Scientist: The target is a DUF6415 family natural product biosynthesis protein from Streptomyces syringium: MYDDLEAVLGEHADPDRADVEVLTKRFREYLAQLVAISGQCHFRHRGEAATAAGRAHIALGDVTPADFGLARSYLRRLALNTLGLLDVLDEDGG

The starting binder is a nanobody: QVQLQESGGGLVQAGGSLRLSCAASGSTSGIPSMGWYRQAPGKQREFVAISGEGWTYYAGSVKGRFTISRDNAKNTVYLQMNSLEPEDTAVYYCNVLAGVDSYWGQGTQVTVSA

Backbone model:
């Protein structure tokens, strides 16, 4: 997961068409798992958790665009939502 | 594998209320998140409200006026819409997210007259 985040969000990230297809499938799976986990967790900042989970639901509900440029933007949005949920889930005083 | 049936739409005067229901049938993996989107003529579909396990999320334009709720025993999500305004006029779509799979209903019309 963290290597995939670097491949999408890293300073020199430049995924090609095949990378975008593979990484989109992976991030959709990561994000779906994190949304499921968020429902089972107690959050210190419930408003931030709800926002992150809601944005993830919206991103997962969108159709993957056929246009390569839009598909790259969608992949970036999936990755940012994954990172946002990770940050909320990692908060903490456990 | 999941079918959705919306109900509760109709014509109402501004300031009025409606309650939408969406019943989901079929099998899902885990407890799905369920939500409402809307699409006015000539506009893109926009999110309205989403309910997940232990959380809810609202669009800014409906916050305080609309309330999403769910009955997990019936696999049904509701949208209580109060203080309706003409700009709320749209086809309202139920959405269920089960893992990576997203399911959509056929929509129910809500028309708010001045």
């Amino acid at each position: 997961m963290y290597d995939d985040l670097e491949a999408v969000l890293g300073e020199h990230a430049d995924p090609d068409r095949a990378d975008v297809e593979v990484l989109t499938k992976r991030f959709r799976e990561y994000l779906a798992q994190l949304v499921a986990i968020s429902g089972q967790c107690h959050f210190r900042h419930r408003g931030e958790a709800a926002t992150a989970a809601g944005r993830a639901h919206i991103a997962l509900g969108d159709v993957t665009p056929a246009d390569f440029g839009l598909a790259r933007s969608y992949l970036r949005r999936l990755a940012l939502n994954t990172l946002g949920l990770l940050d909320v889930l990692d908060e903490d005083g456990g | 594998q999941v079918q959705l049936q919306e109900s509760g739409g109709g014509l109402v005067q501004a300031g009025g209320s409606l309650r939408l229901s969406c019943a989901a049938s079929g099998s899902t993996s885990g407890i799905p998140s369920m939500g409402w989107y809307r699409q006015a003529p000539g506009k893109q579909r926009e999110f309205v409200a989403i309910s997940g396990e232990g959380w809810t999320y609202y669009a800014g334009s409906v916050k305080g006026r609309f309330t999403i709720s769910r009955d997990n025993a019936k696999n049904t999500v509701y949208l209580q819409m109060n203080s309706l305004e003409p700009e709320d006029t749209a086809v309202y779509y139920c959405n269920v997210l089960a893992g990576v799979d997203s399911y959509w209903g056929q929509g129910t019309q809500v028309t708010v007259s001045a």

Where does it sit?

Colleague: On a helical surface formed by two stretches of the target, Arg28 to Gly39 and Ala50 to Gly61. Numbering is sequential along each chain, with no antibody scheme. Every structure and outcome here is predicted by computation, and none is measured. Each step is compared with the incumbent, the best design so far.

Scientist: What happens with S33T, in CDR1?

Colleague: It underperforms the starting design in silico by a wide margin. The binder's Ser33 hydrogen-bonds to the target's His57 and rests against it, whereas the threonine variant has no reliable predicted pose. Threonine keeps the hydroxyl but adds a methyl group, which may crowd the histidine or turn the hydroxyl away. Serine stays.

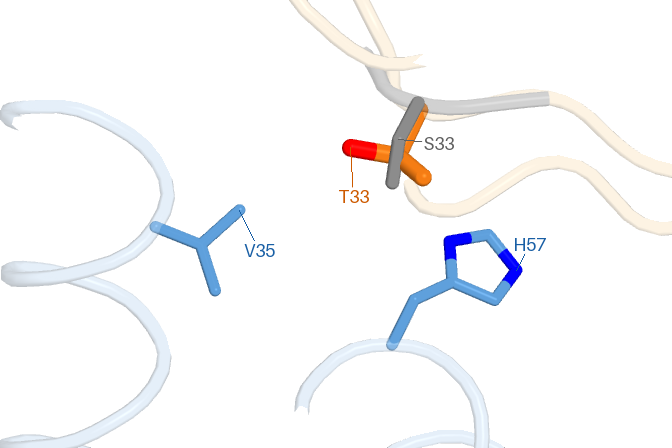
S33T is laid onto the earlier design's pose near the target's Val35 and His57, with the old side chain gray, the new one orange and target residues blue. Only one of the repeated predictions is pictured each time, with dashes for its possible hydrogen bonds; the description keeps to bonds found in a majority of the models.

Scientist: And I50A, in CDR2?

Colleague: That scores above the starting design and becomes the incumbent. The binder's Ile50 lies against the target's Gly54, His57 and Ile58, while alanine reaches only His57. The binder's Ser33 also stops packing on His57, and its Tyr57 leaves the target's Arg55. Lost contacts don't explain a gain, though a smaller side chain may let the helix settle more comfortably.

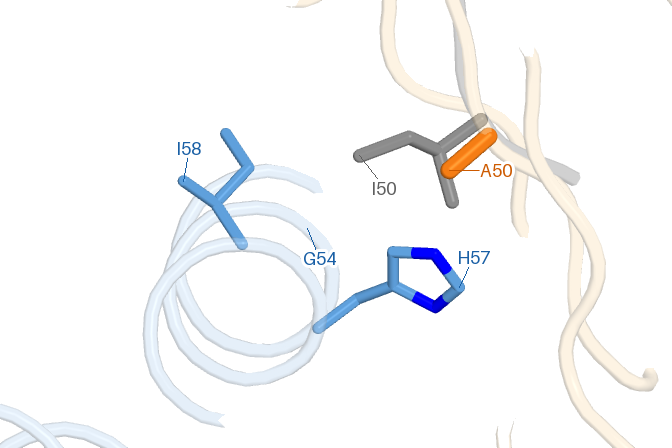
I50A is shown with the target's Gly54, His57 and Ile58.

Scientist: How does V100S fare, in CDR3?

Colleague: It outperforms the incumbent in silico, so it is carried forward with I50A. Like valine, serine lies against the target's Arg28 and Glu29 and makes a backbone hydrogen bond to Arg28. Elsewhere, the binder's Trp55 gains a hydrogen bond to the target's Ser38, and its Glu53 eases away from the target's Gly39. A small polar residue plausibly suits those charged neighbors and may allow a slight shift of the whole binder.

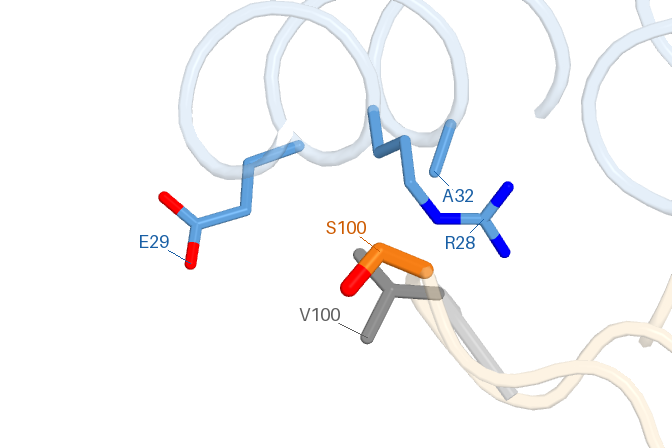
V100S is shown with the target's Arg28, Glu29 and Ala32.

Scientist: What about Y57G, in CDR2?

Colleague: It scores far below the incumbent. The binder's Tyr57 covers the target's Thr51 and Gly54, and with glycine there the prediction finds no convincing complex. A glycine in a helix leaves an exposed patch that a flat ring can lie on. Removing the ring probably gives up that fit and loosens the binder's backbone too.

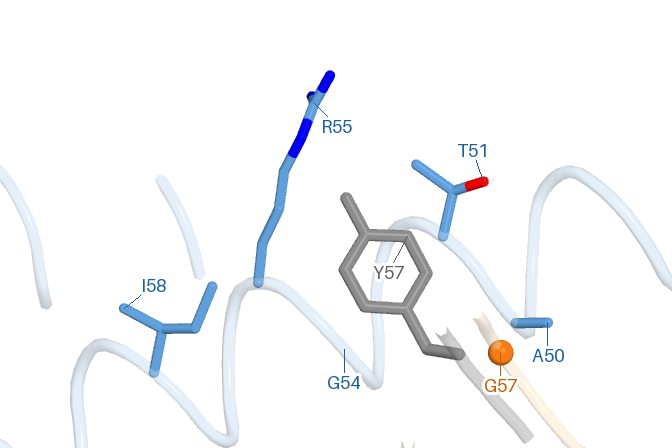
Y57G is shown with the target's Ala50, Thr51, Gly54, Arg55 and Ile58.

Scientist: What does E53S do in the same loop?

Colleague: It scores about level with the incumbent. The binder's Glu53 only grazes the target's Gly39, and the serine variant forms a hydrogen bond with that glycine, backbone to backbone. The new bond brings no clear benefit, and neither side chain appears to contribute much. Glutamate stays.

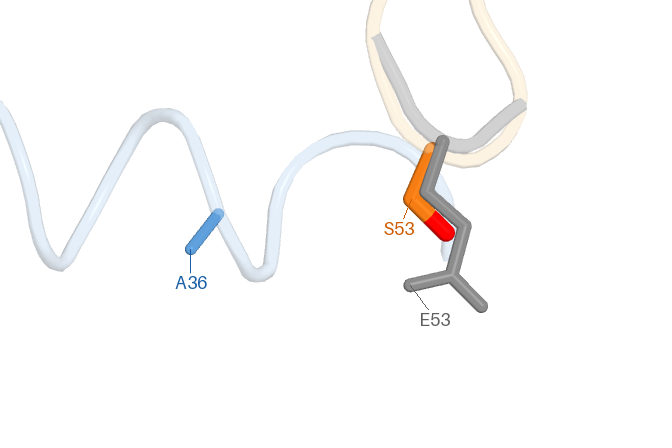
E53S is shown with the target's Ala36.

Scientist: And S100I?

Colleague: Isoleucine underperforms serine in silico. It keeps the backbone bond to the target's Arg28 and the packing on Arg28 and Glu29. The binder's Glu53 returns to the target's Gly39, and its Trp55 picks up the target's His57 but loses the hydrogen bond to Ser38. This resembles the arrangement with valine, suggesting that a branched hydrophobic residue seats the binder less well. The change is dropped.

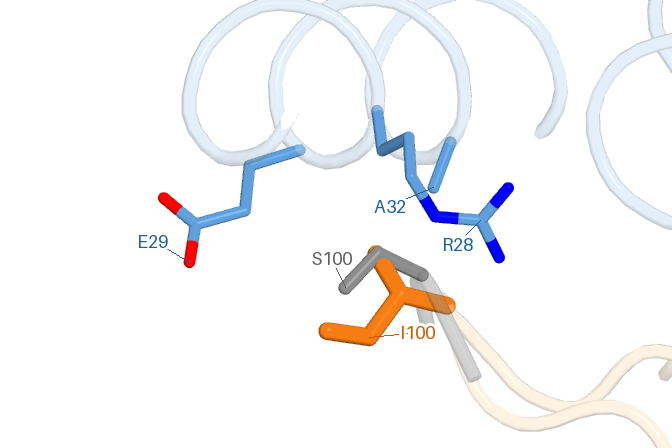
S100I is shown with the target's Arg28, Glu29 and Ala32.

Scientist: Where does Y57L land?

Colleague: Far below the incumbent. In place of the tyrosine's fit over the target's Thr51 and Gly54, there is no dependable pose. Leucine is sizable and hydrophobic, so those properties alone seem insufficient. Its forked shape may be a poor match for such a shallow surface.

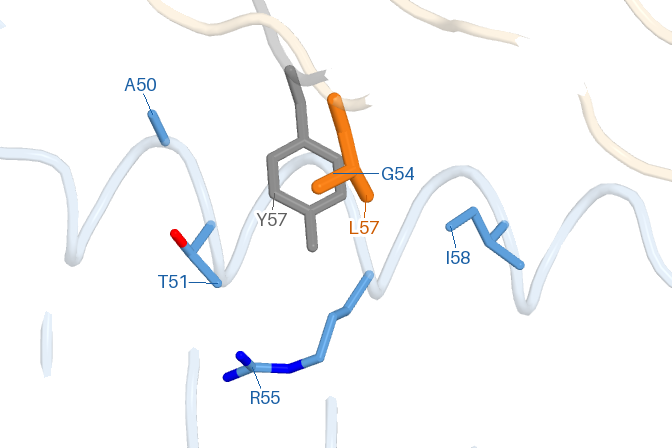
Y57L is shown with the target's Ala50, Thr51, Gly54, Arg55 and Ile58.

Scientist: What comes of L97K, in CDR3?

Colleague: It underperforms badly in silico. The binder's Leu97 nestles against the target's His57 and Leu60, and the lysine variant cannot be placed on the target with confidence. The likely cost is putting a charged, flexible side chain where a compact hydrophobic one fits, since burying a charge without a partner is unfavorable. Leucine remains.

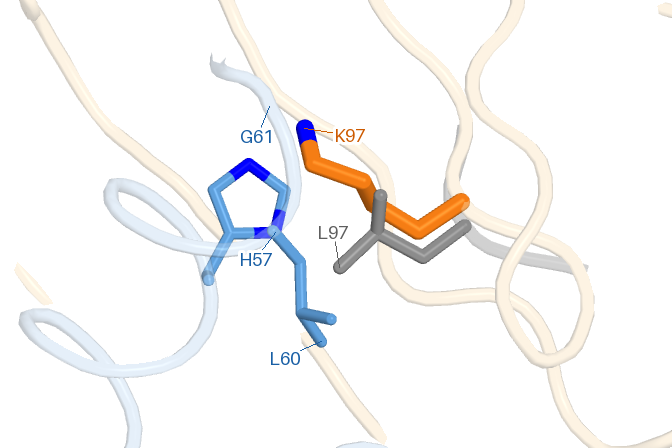
L97K is shown with the target's His57, Leu60 and Gly61.

Scientist: How about G35L, at the end of CDR1?

Colleague: That scores well below the incumbent, a large drop. The binder's Gly35 only brushes the target's His57, and leucine leaves the complex without a trustworthy pose. A residue with little contact can still matter by leaving room. Leucine may fill space the histidine needs, or disturb the nanobody's own packing, so glycine is kept.

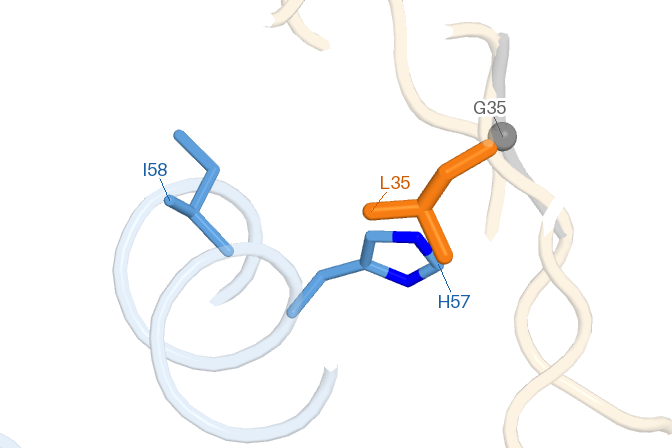
G35L is laid onto the earlier design's pose near the target's His57 and Ile58.

Scientist: What is the result for S100E?

Colleague: Glutamate scores below serine and is not kept. The backbone bond and packing at the target's Arg28 and Glu29 persist, but a negative charge now sits close to Glu29. The binder's Trp55 loses both its packing on the target's Val35 and its bond to Ser38, while its Pro32 and Glu53 meet the target's Ala36 and Gly39, respectively. Repulsion may contribute, although uncharged isoleucine also falls short, so size could matter too.

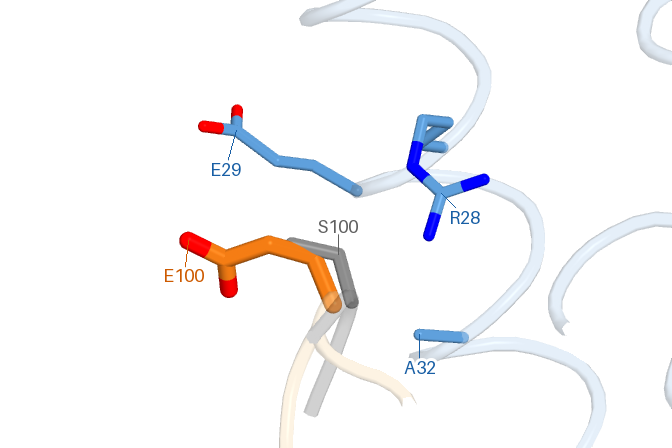
S100E is shown with the target's Arg28, Glu29 and Ala32.

Scientist: And W55I, in CDR2?

Colleague: In silico, it underperforms the incumbent heavily. The binder's Trp55 spans both target stretches, touching Val35, Ala50, Ala53 and Gly54 and hydrogen-bonding to Ser38. With isoleucine, no credible binding mode emerges. Those small target residues leave room for a broad indole ring, and isoleucine presumably fails because it offers neither that area nor a side-chain hydrogen-bond donor.

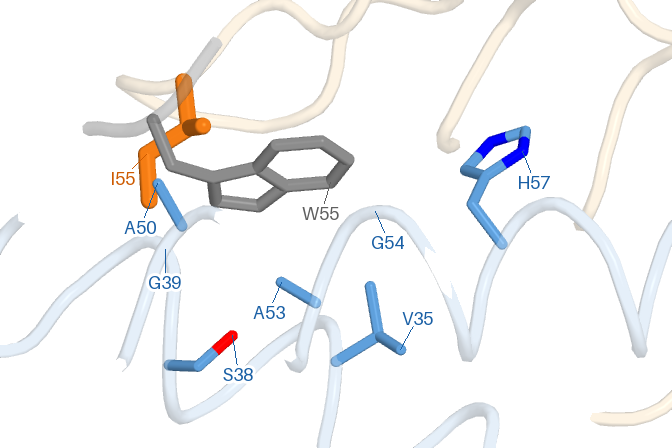
W55I is shown with the target's Val35, Ser38, Gly39, Ala50, Ala53, Gly54 and His57.

Scientist: How does Y57H compare?

Colleague: It scores below the incumbent, though less severely than glycine or leucine at that position. The new histidine lies on the target's Thr51 and Gly54, just as tyrosine does, so the contacts alone don't explain the drop. An aromatic ring may be enough to preserve the pose, with the larger, less polar tyrosine covering the patch better. Tyrosine stays.

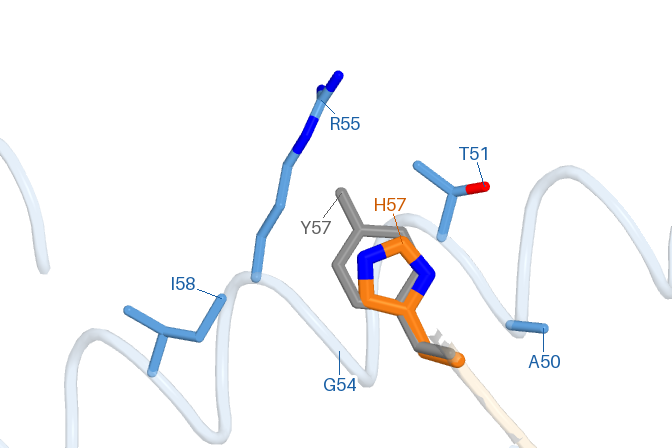
Y57H is shown with the target's Ala50, Thr51, Gly54, Arg55 and Ile58.

Scientist: What does M34V do, in CDR1?

Colleague: It makes no real difference in silico. Methionine and valine both have only marginal contact with the target's His57. Nearby, the binder's Pro32 gains packing on the target's Ala36, and its Ser33 on His57, without a clear payoff. This side chain usually faces into a nanobody's core, which may explain the indifference. The incumbent stands.

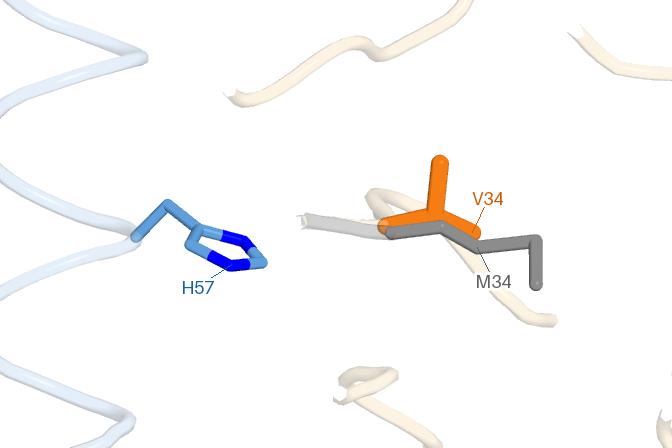
M34V is shown with the target's His57.

Scientist: And S100T?

Colleague: Threonine underperforms serine in silico and is set aside. Its contacts with the target's Arg28 and Glu29 are unchanged, but the binder's Trp55 loses the target's Val35 and Ser38, and its Glu53 again meets the target's Gly39. Evidently a hydroxyl is not enough. Valine, isoleucine, glutamate and threonine are all larger than serine, and all lack that bond from Trp55 to Ser38, so small size is the simplest inference.

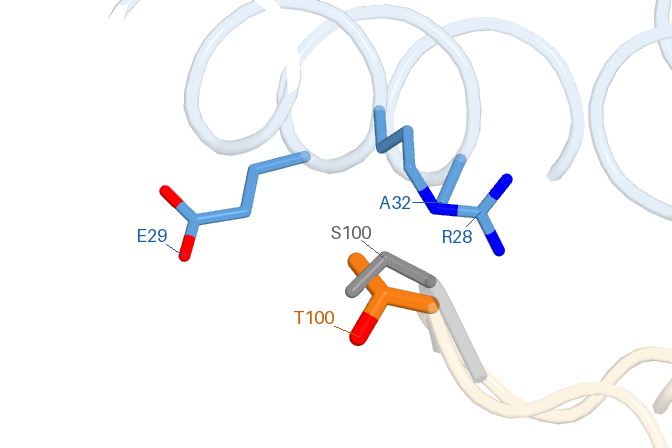
S100T is shown with the target's Arg28, Glu29 and Ala32.

Scientist: What happens with Y57Q?

Colleague: It scores far below the incumbent. The tyrosine's packing on the target's Thr51 and Gly54 gives way to an uncertain pose. Glutamine has length and hydrogen-bonding groups but no ring. Of the replacements at this position, only histidine holds the complex in place, which supports a need for a flat aromatic face.

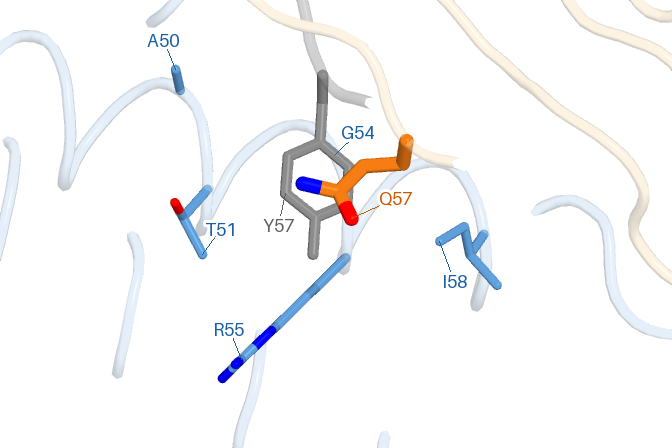
Y57Q is shown with the target's Ala50, Thr51, Gly54, Arg55 and Ile58.

Scientist: How does P32I fare, in CDR1?

Colleague: It outperforms the incumbent in silico and takes its place. The binder's Pro32 has no consistent contact with the target, whereas isoleucine packs against the target's Ala32, Val35 and Ala36. These form a hydrophobic patch on neighboring helical turns, and the longer side chain probably helps by covering it. Removing proline may also free the loop to adjust.

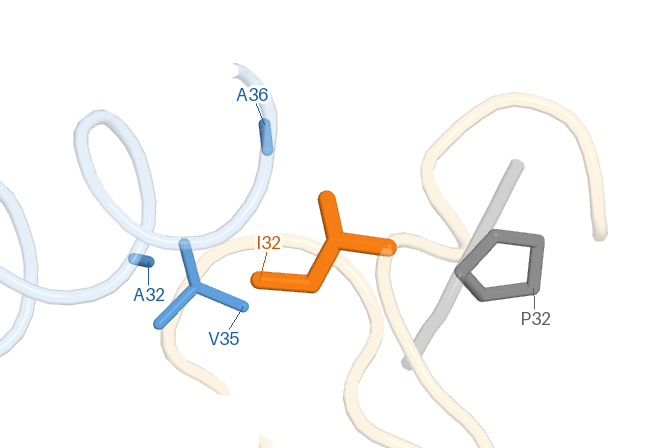
P32I is shown with the target's Ala32, Val35 and Ala36.

Scientist: Which design is best overall?

Colleague: The one carrying I50A, V100S and P32I. It scores far above the start, and its interface is predicted with confidence. Its sequence is: QVQLQESGGGLVQAGGSLRLSCAASGSTSGIISMGWYRQAPGKQREFVAASGEGWTYYAGSVKGRFTISRDNAKNTVYLQMNSLEPEDTAVYYCNVLAGSDSYWGQGTQVTVSA

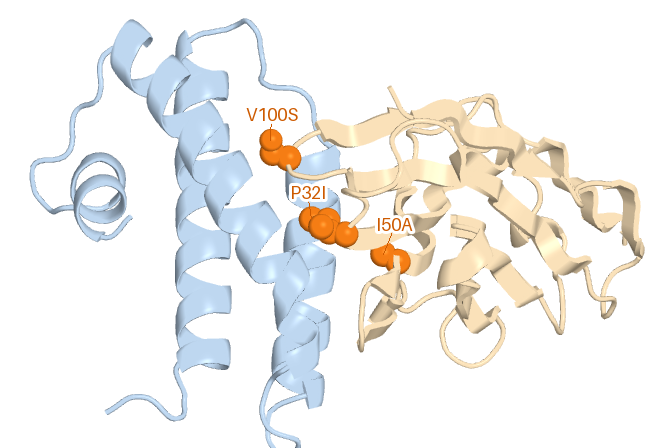
The whole final complex is shown with the target pale blue, the binder pale orange and the side chains that differ from the start as orange spheres.

Scientist: So what does this target want from a binder?

Colleague: The predictions favor aromatic rings over its small helical residues: the binder's Trp55 across the target's Val35, Ala50, Ala53 and Gly54, bonded to Ser38, and the binder's Tyr57 over Thr51 and Gly54. They favor hydrophobic side chains at binder positions 32 and 97, with isoleucine on the target's Ala32, Val35 and Ala36, and leucine on its His57 and Leu60.

Around the target's His57, they favor room and hydrogen bonds, with the binder's Gly35 and Ala50 staying small and its Ser33 and Asn95 supplying the bonds. Beside the target's Arg28 and Glu29, serine does best at binder position 100. The binder's framework residues Phe47 and Trp104 rest on the target's Ile58 and Gly61, respectively, though no step tests them or Asn95.

In the binder, the predictions argue against extra bulk at 33, 35, 50 or 100, a negative charge at 100, lysine at 97, and giving up the rings at 55 or 57.